The binder covers a surface of ferrous iron transport protein A from Parasutterella where largely hydrophobic strands lie between a helix and polar loops. It is an antibody Fv, with heavy and light chains each numbered sequentially. Every structure and binding outcome here comes from computation, and none from measurement.

Target: MAFQALRLTDLSADQKAIVAKVSSSDKNVIRQFRELGLQRGVSVIVLANNPGAPLLVAVGDGRIAVNRDIADLVKVVLSDK

Starting design: VH: QVQLVQSGAEVKKPGSSVKVSCKASGGSIIYAFISWVRQAPGQGLEWMGWIIIAFGLKNYAQKFQGRVIITADESSNTAYMELNSLKSEDTAVYYCAKEKVIESSGGDYLVYDGLDIWGQGTMVTVSS VL: DIVLTQTPLSLPVSLGDQASISCRSSQSHPLSDIFLNFHWYLQKPGQSPKLLIYKISNRLSGVPDRFSGSGSGTDFTLKISRVEAEDLGVYFCSQMDVLSPATFGAGTKLELK

Here is the predicted structure of the unmutated complex.
């Protein structure tokens, strides 16, 4: 079984994944991801990914709407169903 | 500061339908999760479903799947809940409620939490 | 669906007493180590429910600090350090899971002895 690293913005609606890393050294971005719960090992599901709109994402048991520029910095590995 | 005002009480016969409105003022509900929750007399709270306009998404509790229709009209800032094939056990107060929305200081994200704003409730009585 | 079991269902108190209400979920959250989207509501007679505590332990603005929430895993607790008359009513726990519909506990009626 092979794991693929994708950006969070590459996921379709209803796809499940695990956060692999955050691609930034900017301390404000790192703090934002901590506030959102987007840390290594956290489960995520994309609920909506419509062009021109923020992503709606389930992060653990919470829901967030996040701008695509921020979401692009999150790398994920798809989870088996 | 959002406020939710619901339509008035209704008396219905078994087998009919009811549609309850929930008009928001003091802010747009486009990016809000709007939930419908009911409470039978002397009973607890029962979640029926939610809608979020901005993403075109809805979700229904399994118990109500096939009987409930939740809709919203962005232009009137109003959500609706329709319950079909009414039975006497559907007699309840029906609430709409909005999830708490926390916007980041930079505007880069929204976080959703519990139901912080509730409508006043709409009594629906189903009697034969 | 996740079932929330509240205990006790009725809690008679005297004003000034400490009160404790428990809520247990039937399962852990399938995608998280911690069930964080857990809330407490108070419903006074003839009123809509009001949010009291969100995300386990965060008091909503205007909620007195005599209210505290705690919990981990499947076990959650609401405490009132000194009950006042305005605290009387029915308390509901809730969970708001994105994968399934939200559920509520059956309620705990806080009432005078």
């Amino acid at each position: 079984m092979a794991f693929q690293a994708l950006r969070l913005t590459d996921l379709s609606a209803d796809q499940k994944a695990i956060v692999a890393k955050v691609s930034s050294s900017d301390k404000n971005v790192i703090r934002q991801f901590r506030e959102l719960g987007l840390q290594r090992g956290v489960s995520v599901i994309v609920l909506a990914n419509n062009p021109g709109a923020p992503l709606l994402v389930a992060v653990g048991d919470g829901r967030i709407a996040v701008n695509r520029d921020i979401a692009d910095l999150v790398k994920v590995v798809l989870s088996d169903k | 500061q959002v406020q939710l005002v619901q339509s008035g009480a209704e008396v219905k016969k078994p087998g009919s339908s009811v549609k309850v409105s929930c008009k928001a003022s003091g802010g747009s509900i486009i990016y809000a999760f709007i939930s419908w929750v009911r409470q039978a007399p002397g009973q607890g709270l029962e979640w029926m479903g939610w809608i979020i306009i901005a993403f075109g998404l809805k979700n229904y509790a399994q118990k109500f799947q096939g009987r409930v229709i939740i809709t919203a009209d962005e232009s009137s800032n109003t959500a609706y809940m329709e319950l079909n094939s009414l039975k006497s056990e559907d007699t309840a107060v029906y609430y709409c409620a909005k999830e708490k929305v926390i916007e980041s200081s930079g505007g880069d994200y929204l976080v959703y939490d519990g139901l912080d704003i509730w409508g006043q409730g709409t009594m629906v009585t189903v009697s034969s | 669906d996740i079932v929330l079991t509240q205990t006790p269902l009725s809690l008679p108190v005297s004003l000034g007493d400490q009160a404790s209400i428990s809520c247990r979920s039937s399962q852990s959250h399938p995608l998280s180590d911690i069930f964080l989207n857990f809330h407490w509501y108070l419903q006074k007679p003839g009123q809509s429910p009001k949010l009291l505590i969100y995300k386990i332990s965060n008091r909503l603005s205007g909620v007195p600090d005599r209210f505290s929430g705690s919990g981990s895993g499947t076990d959650f607790t609401l405490k009132i350090s000194r009950v006042e008359a305005e605290d009387l009513g029915v308390y509901f726990c809730s969970q708001m899971d994105v994968l399934s519909p939200a559920t509520f506990g059956a309620g705990t009626k806080l009432e005078l002895k």

Each mutant is built on and compared with the reference, the best design so far.

## Mutant 1

Heavy Tyr109 packs against target Gln32, Leu36 and Val66 and hydrogen-bonds to Glu35. What does changing tyrosine 109 to aspartate do?

Prediction: Binding is greatly reduced, and no reliable pose emerges. A short, charged side chain probably covers this patch poorly and may repel Glu35.

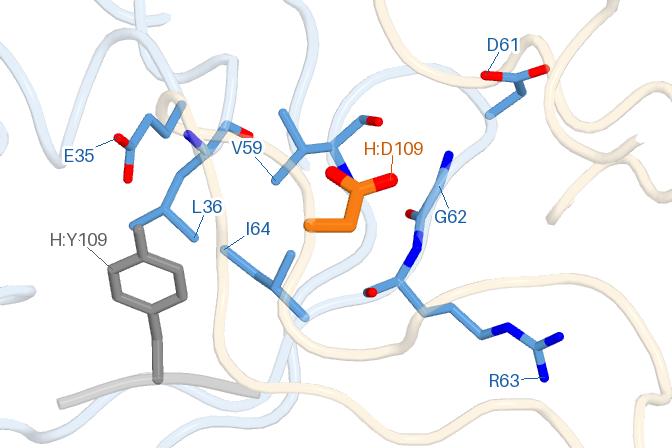
Heavy tyrosine 109 to aspartate, overlaid on the reference pose near target Glu35 and Leu36, with the old side chain gray, the new one orange and target residues blue. Only one of the repeated predictions is pictured each time, with dashes for its possible hydrogen bonds; the text goes by what most predictions agree on, which may be fewer bonds.

## Mutant 2

Light Leu31 rests on target Ile45. What follows from leucine 31 to glycine?

Prediction: Binding is essentially unchanged. Gly31 makes no lasting contact, while light His29 picks up target Gly60. The leucine seems dispensable, but the mutation is not kept.

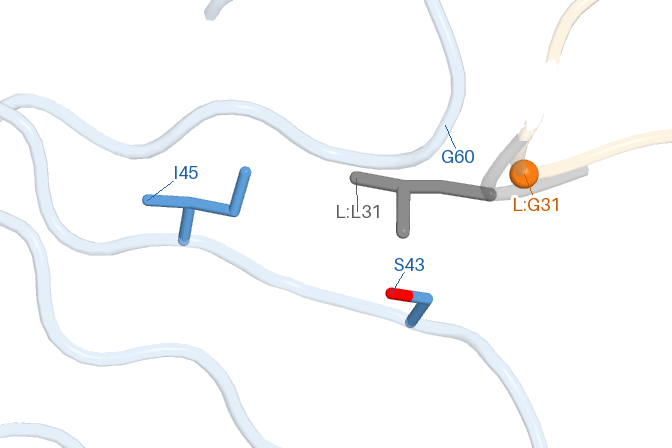
Light leucine 31 to glycine, with target Ser43, Ile45 and Gly60.

## Mutant 3

Heavy Leu57 touches target Leu47 and Ala48, while heavy Tyr112 pairs backbones with target Arg63 and packs against it and Ile64. How do leucine 57 to tyrosine and tyrosine 112 to asparagine fare together?

Prediction: Binding is sharply reduced, with no dependable pose. Crowding at 57 or lost aromatic packing at 112 could be responsible.

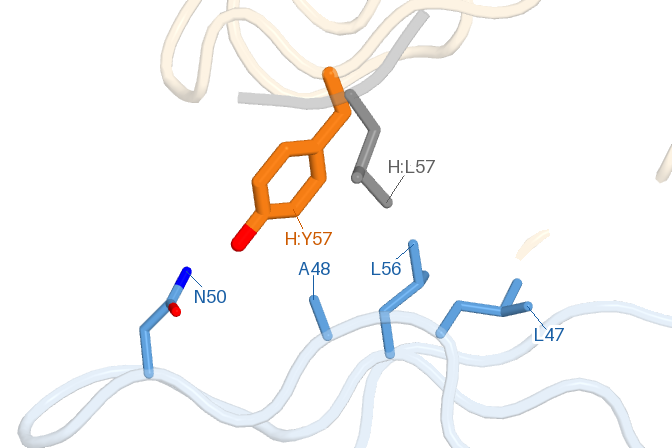
Heavy leucine 57 to tyrosine, overlaid on the reference pose near target Leu47 and Ala48.

## Mutant 4

Heavy Glu99 forms a salt bridge with target Arg63, and light Val98 lies against target Ala58, Gly62 and Arg63. What about glutamate 99 to phenylalanine with valine 98 to leucine?

Prediction: The pose becomes uncertain and binding is much reduced. Removing the arginine's charge partner is a plausible cause, though the larger leucine may contribute.

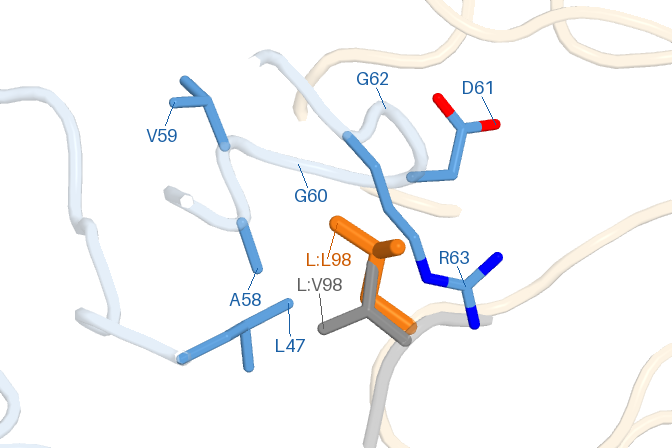
Light valine 98 to leucine, with target Ala58, Gly62 and Arg63.

## Mutant 5

Heavy Trp50 grazes target Arg63, and light Ile34 grazes target Asp61. What comes of tryptophan 50 to glutamate plus isoleucine 34 to histidine?

Prediction: Binding is about unchanged, so the reference stays. Glu50 forms a salt bridge with Arg63, His34 has no stable contact, and heavy Leu57 leaves target Leu47. A second acid may add little where heavy Glu99 already pairs with the arginine.

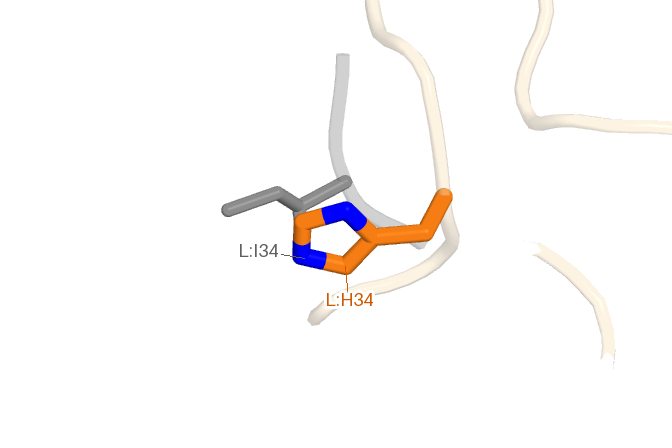
Light isoleucine 34 to histidine, with the old binder overlaid on the new pose and no target residue near enough to draw.

## Mutant 6

Light Leu99 packs against target Ile45, while light Ser100 has no consistent contact. What happens with leucine 99 to tyrosine and serine 100 to glycine?

Prediction: Binding is improved, and this pair becomes the reference. Tyr99 keeps Ile45, reaches target Leu47 and hydrogen-bonds to target Asp14, while light His29 gains a hydrogen bond to target Asp61. A hydroxyl-tipped ring seems suited to a hydrophobic patch with an acidic rim. Gly100 stays off the target but could help by loosening the loop.

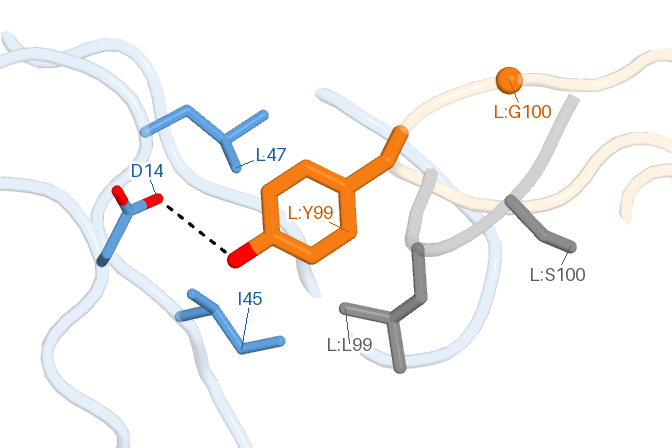
Light leucine 99 to tyrosine and serine 100 to glycine, with target Asp14, Ile45 and Leu47.

## Mutant 7

Heavy Tyr109 still sits against target Gln32, Leu36 and Val66. What is the effect of tyrosine 109 to arginine?

Prediction: Binding is strongly reduced. Arg109 touches the same residues, although light His29 and Val98 lose target Asp61. Taken with the aspartate mutant, this suggests that the patch dislikes either charge.

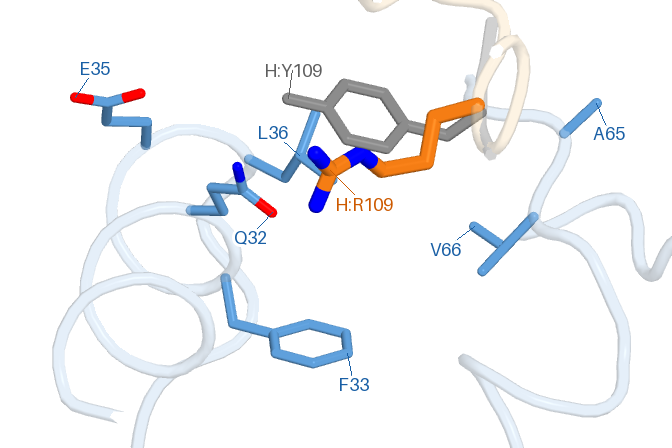
Heavy tyrosine 109 to arginine, with target Gln32, Leu36 and Val66.

## Mutant 8

Heavy Phe33 lies against target Leu56 and Arg63. How does phenylalanine 33 to arginine fare?

Prediction: No convincing pose is found, and binding is greatly reduced. The mutation probably sacrifices hydrophobic packing while setting one positive charge beside another.

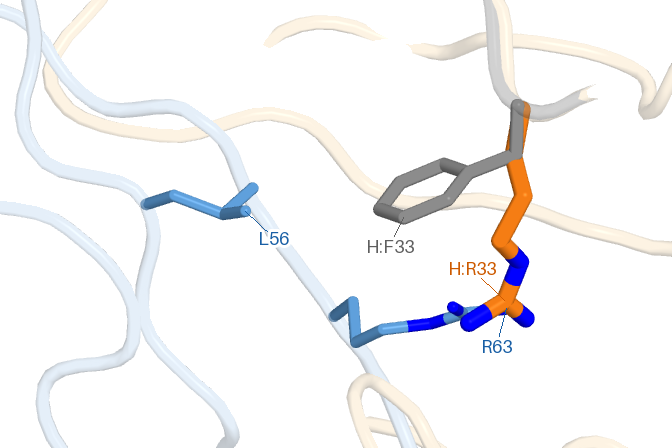
Heavy phenylalanine 33 to arginine, overlaid on the reference pose near target Leu56 and Arg63.

## Mutant 9

Heavy Tyr109 contacts target Gln32, Leu36 and Val66, and light Val98 contacts target Ala58 and Asp61. What if tyrosine 109 to leucine joins valine 98 to tryptophan?

Prediction: Binding is reduced. Leu109 keeps the tyrosine's partners and Trp98 adds target Ile45 and Leu47, while heavy Gly107 loses a backbone hydrogen bond to target Asn67. The contacts do not clearly explain the decline, and neither mutation can be singled out.

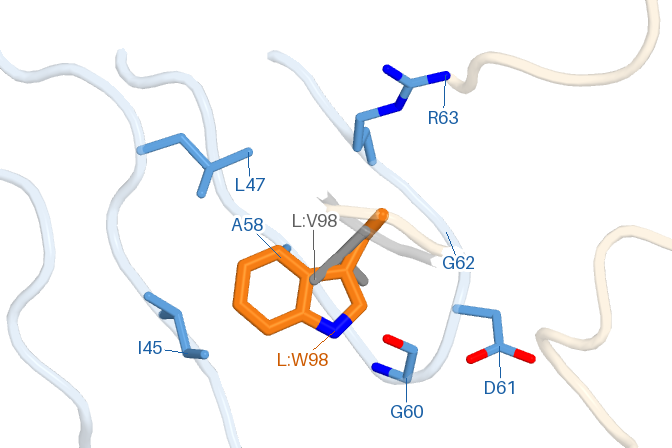
Light valine 98 to tryptophan, with target Ile45, Leu47, Ala58 and Asp61.

## Mutant 10

Heavy Glu99 pairs with target Arg63, and heavy Leu110 meets target Ala65 through packing and a backbone hydrogen bond. What do glutamate 99 to tyrosine and leucine 110 to isoleucine do?

Prediction: Binding is severely reduced, leaving no trustworthy pose. Both mutants that replace Glu99 with a ring fare this way, which points to the salt bridge, although each carries a second mutation.

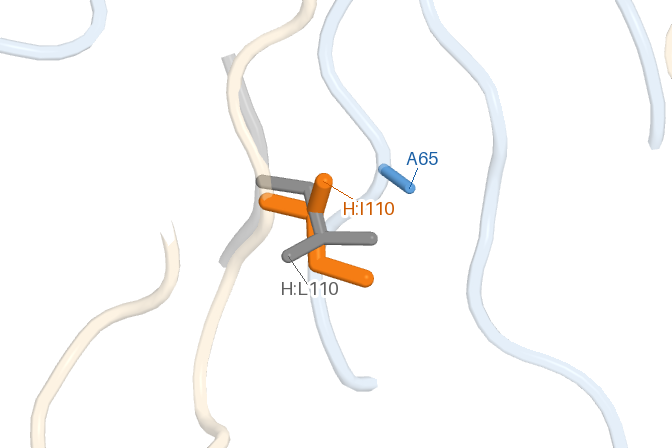
Heavy leucine 110 to isoleucine, with target Ala65.

## Mutant 11

Heavy Asp108 pairs backbones with target Asn67, touches target Ile70 and lies near the like-charged target Asp69. What follows from aspartate 108 to asparagine?

Prediction: Binding is improved, giving a new reference. The pose shifts, and Asn108 hydrogen-bonds to target Gln32 and Asn67 while packing against Leu36 and Val66. Heavy Ser104 and Ser105 gain hydrogen bonds to target Glu35, though heavy Phe33 and Leu57 lose some packing. Dropping the charge probably relieves repulsion and lets this residue enter the patch that heavy Tyr109 held.

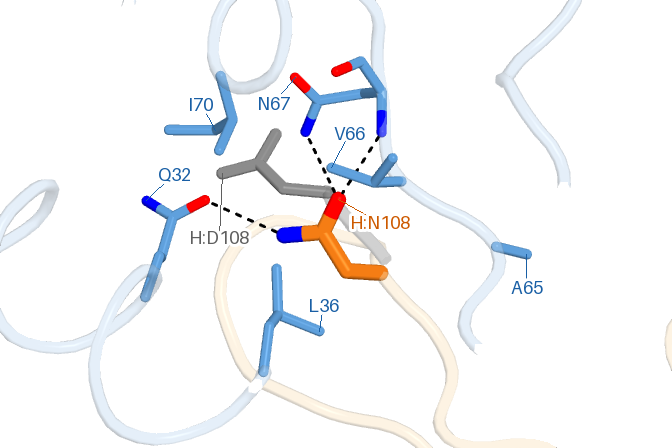
Heavy aspartate 108 to asparagine, with target Gln32, Leu36, Val66 and Asn67.

## Mutant 12

Heavy Val111 now packs against target Arg63 and hydrogen-bonds to it backbone to backbone. What does valine 111 to isoleucine do?

Prediction: Binding is improved, and the mutation is carried forward. Ile111 keeps both interactions, and light Val98 gains contact with Arg63. A slightly larger hydrophobic side chain may fill the space beside the arginine more snugly.

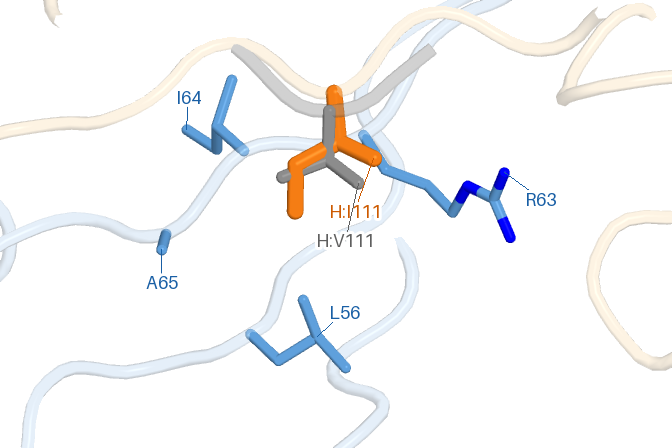
Heavy valine 111 to isoleucine, with target Leu56, Arg63 and Ile64.

## Mutant 13

Heavy Leu110 now rests on target Leu36, and heavy Asp113 only brushes target Asp61 and Arg63. How do leucine 110 to glutamate and aspartate 113 to valine fare?

Prediction: Binding is heavily reduced. Glu110 trades Leu36 for a backbone hydrogen bond with target Ala65, Val113 makes no lasting contact, and heavy Tyr31, Ile52 and Phe55 lose strand contacts. A charge probably suits Leu36 poorly, but losing Asp113 may also matter.

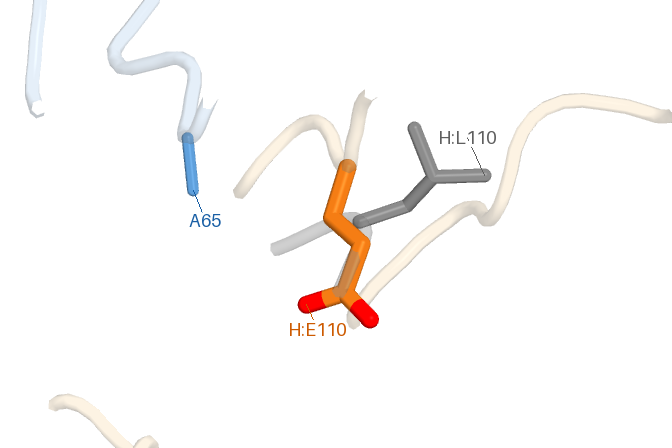
Heavy leucine 110 to glutamate near target Ala65, with the old binder overlaid on the new pose.

## Mutant 14

Heavy Phe55 spans target Ala48, Leu55, Leu56 and Ala65. What comes of phenylalanine 55 to methionine?

Prediction: Binding is much reduced. Met55 retains only Ala48 and Leu56, and heavy Ile52 loses Leu56, although heavy Asp113 gains a salt bridge with target Arg63. A flexible chain seems a poor substitute for a broad, rigid ring on these strands.

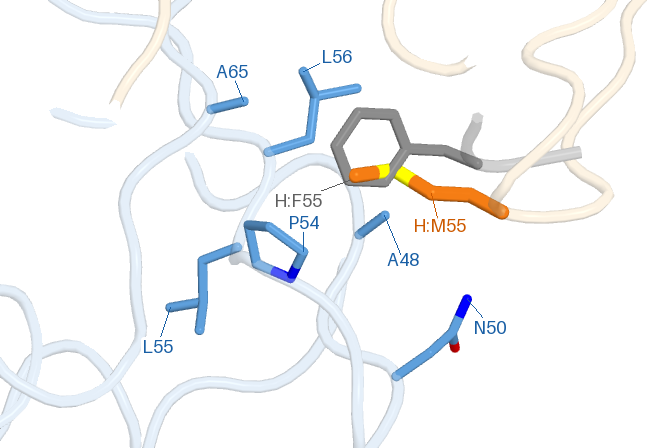
Heavy phenylalanine 55 to methionine, with target Ala48, Leu55, Leu56 and Ala65.

## Mutant 15

Heavy Ile111 holds target Arg63 by packing and backbone pairing. What happens with isoleucine 111 to leucine?

Prediction: Binding is effectively unchanged, and Ile111 stays. Leu111 keeps both interactions and adds target Ile64, while heavy Ile52 and Phe55 lose some packing. Size may matter more here than branching.

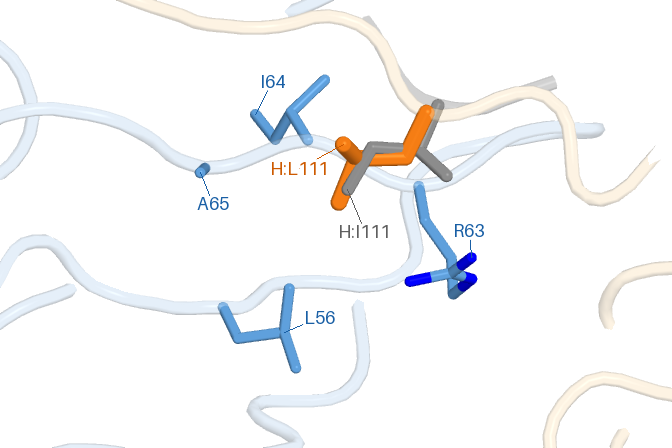
Heavy isoleucine 111 to leucine, with target Arg63 and Ile64.

## What the target wants

Mutant 12 is the best design, with a confidently modelled interface and predicted binding greatly improved over the start. It carries light Tyr99 and Gly100 and heavy Asn108 and Ile111.

Final design: VH: QVQLVQSGAEVKKPGSSVKVSCKASGGSIIYAFISWVRQAPGQGLEWMGWIIIAFGLKNYAQKFQGRVIITADESSNTAYMELNSLKSEDTAVYYCAKEKVIESSGGNYLIYDGLDIWGQGTMVTVSS VL: DIVLTQTPLSLPVSLGDQASISCRSSQSHPLSDIFLNFHWYLQKPGQSPKLLIYKISNRLSGVPDRFSGSGSGTDFTLKISRVEAEDLGVYFCSQMDVYGPATFGAGTKLELK

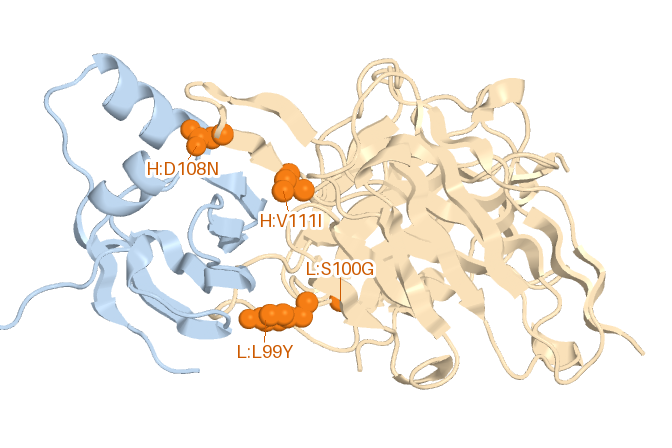
The final complex, with the target pale blue, the binder pale orange and side chains that differ from the start as orange spheres.

The predictions favor aromatic rings at heavy 33 and 55 over the strands around target Leu56. Target Arg63 appears to want an acidic partner at heavy 99 and isoleucine or leucine at heavy 111, with the backbone of that loop pairing along Arg63 and Ala65.

Around target Gln32, Leu36 and Val66, the favored residues are uncharged: asparagine at heavy 108 and leucine at 110, with Tyr109 moved onto Ala65. Tyrosine at light 99, tested only alongside Gly100, links target Leu47 and Asp14.

The predictions argue against charges facing the Leu36 patch, a positive charge at heavy 33, and giving up the ring at heavy 55 or, less certainly, the acid at heavy 99. An added contact or salt bridge does not by itself ensure better predicted binding.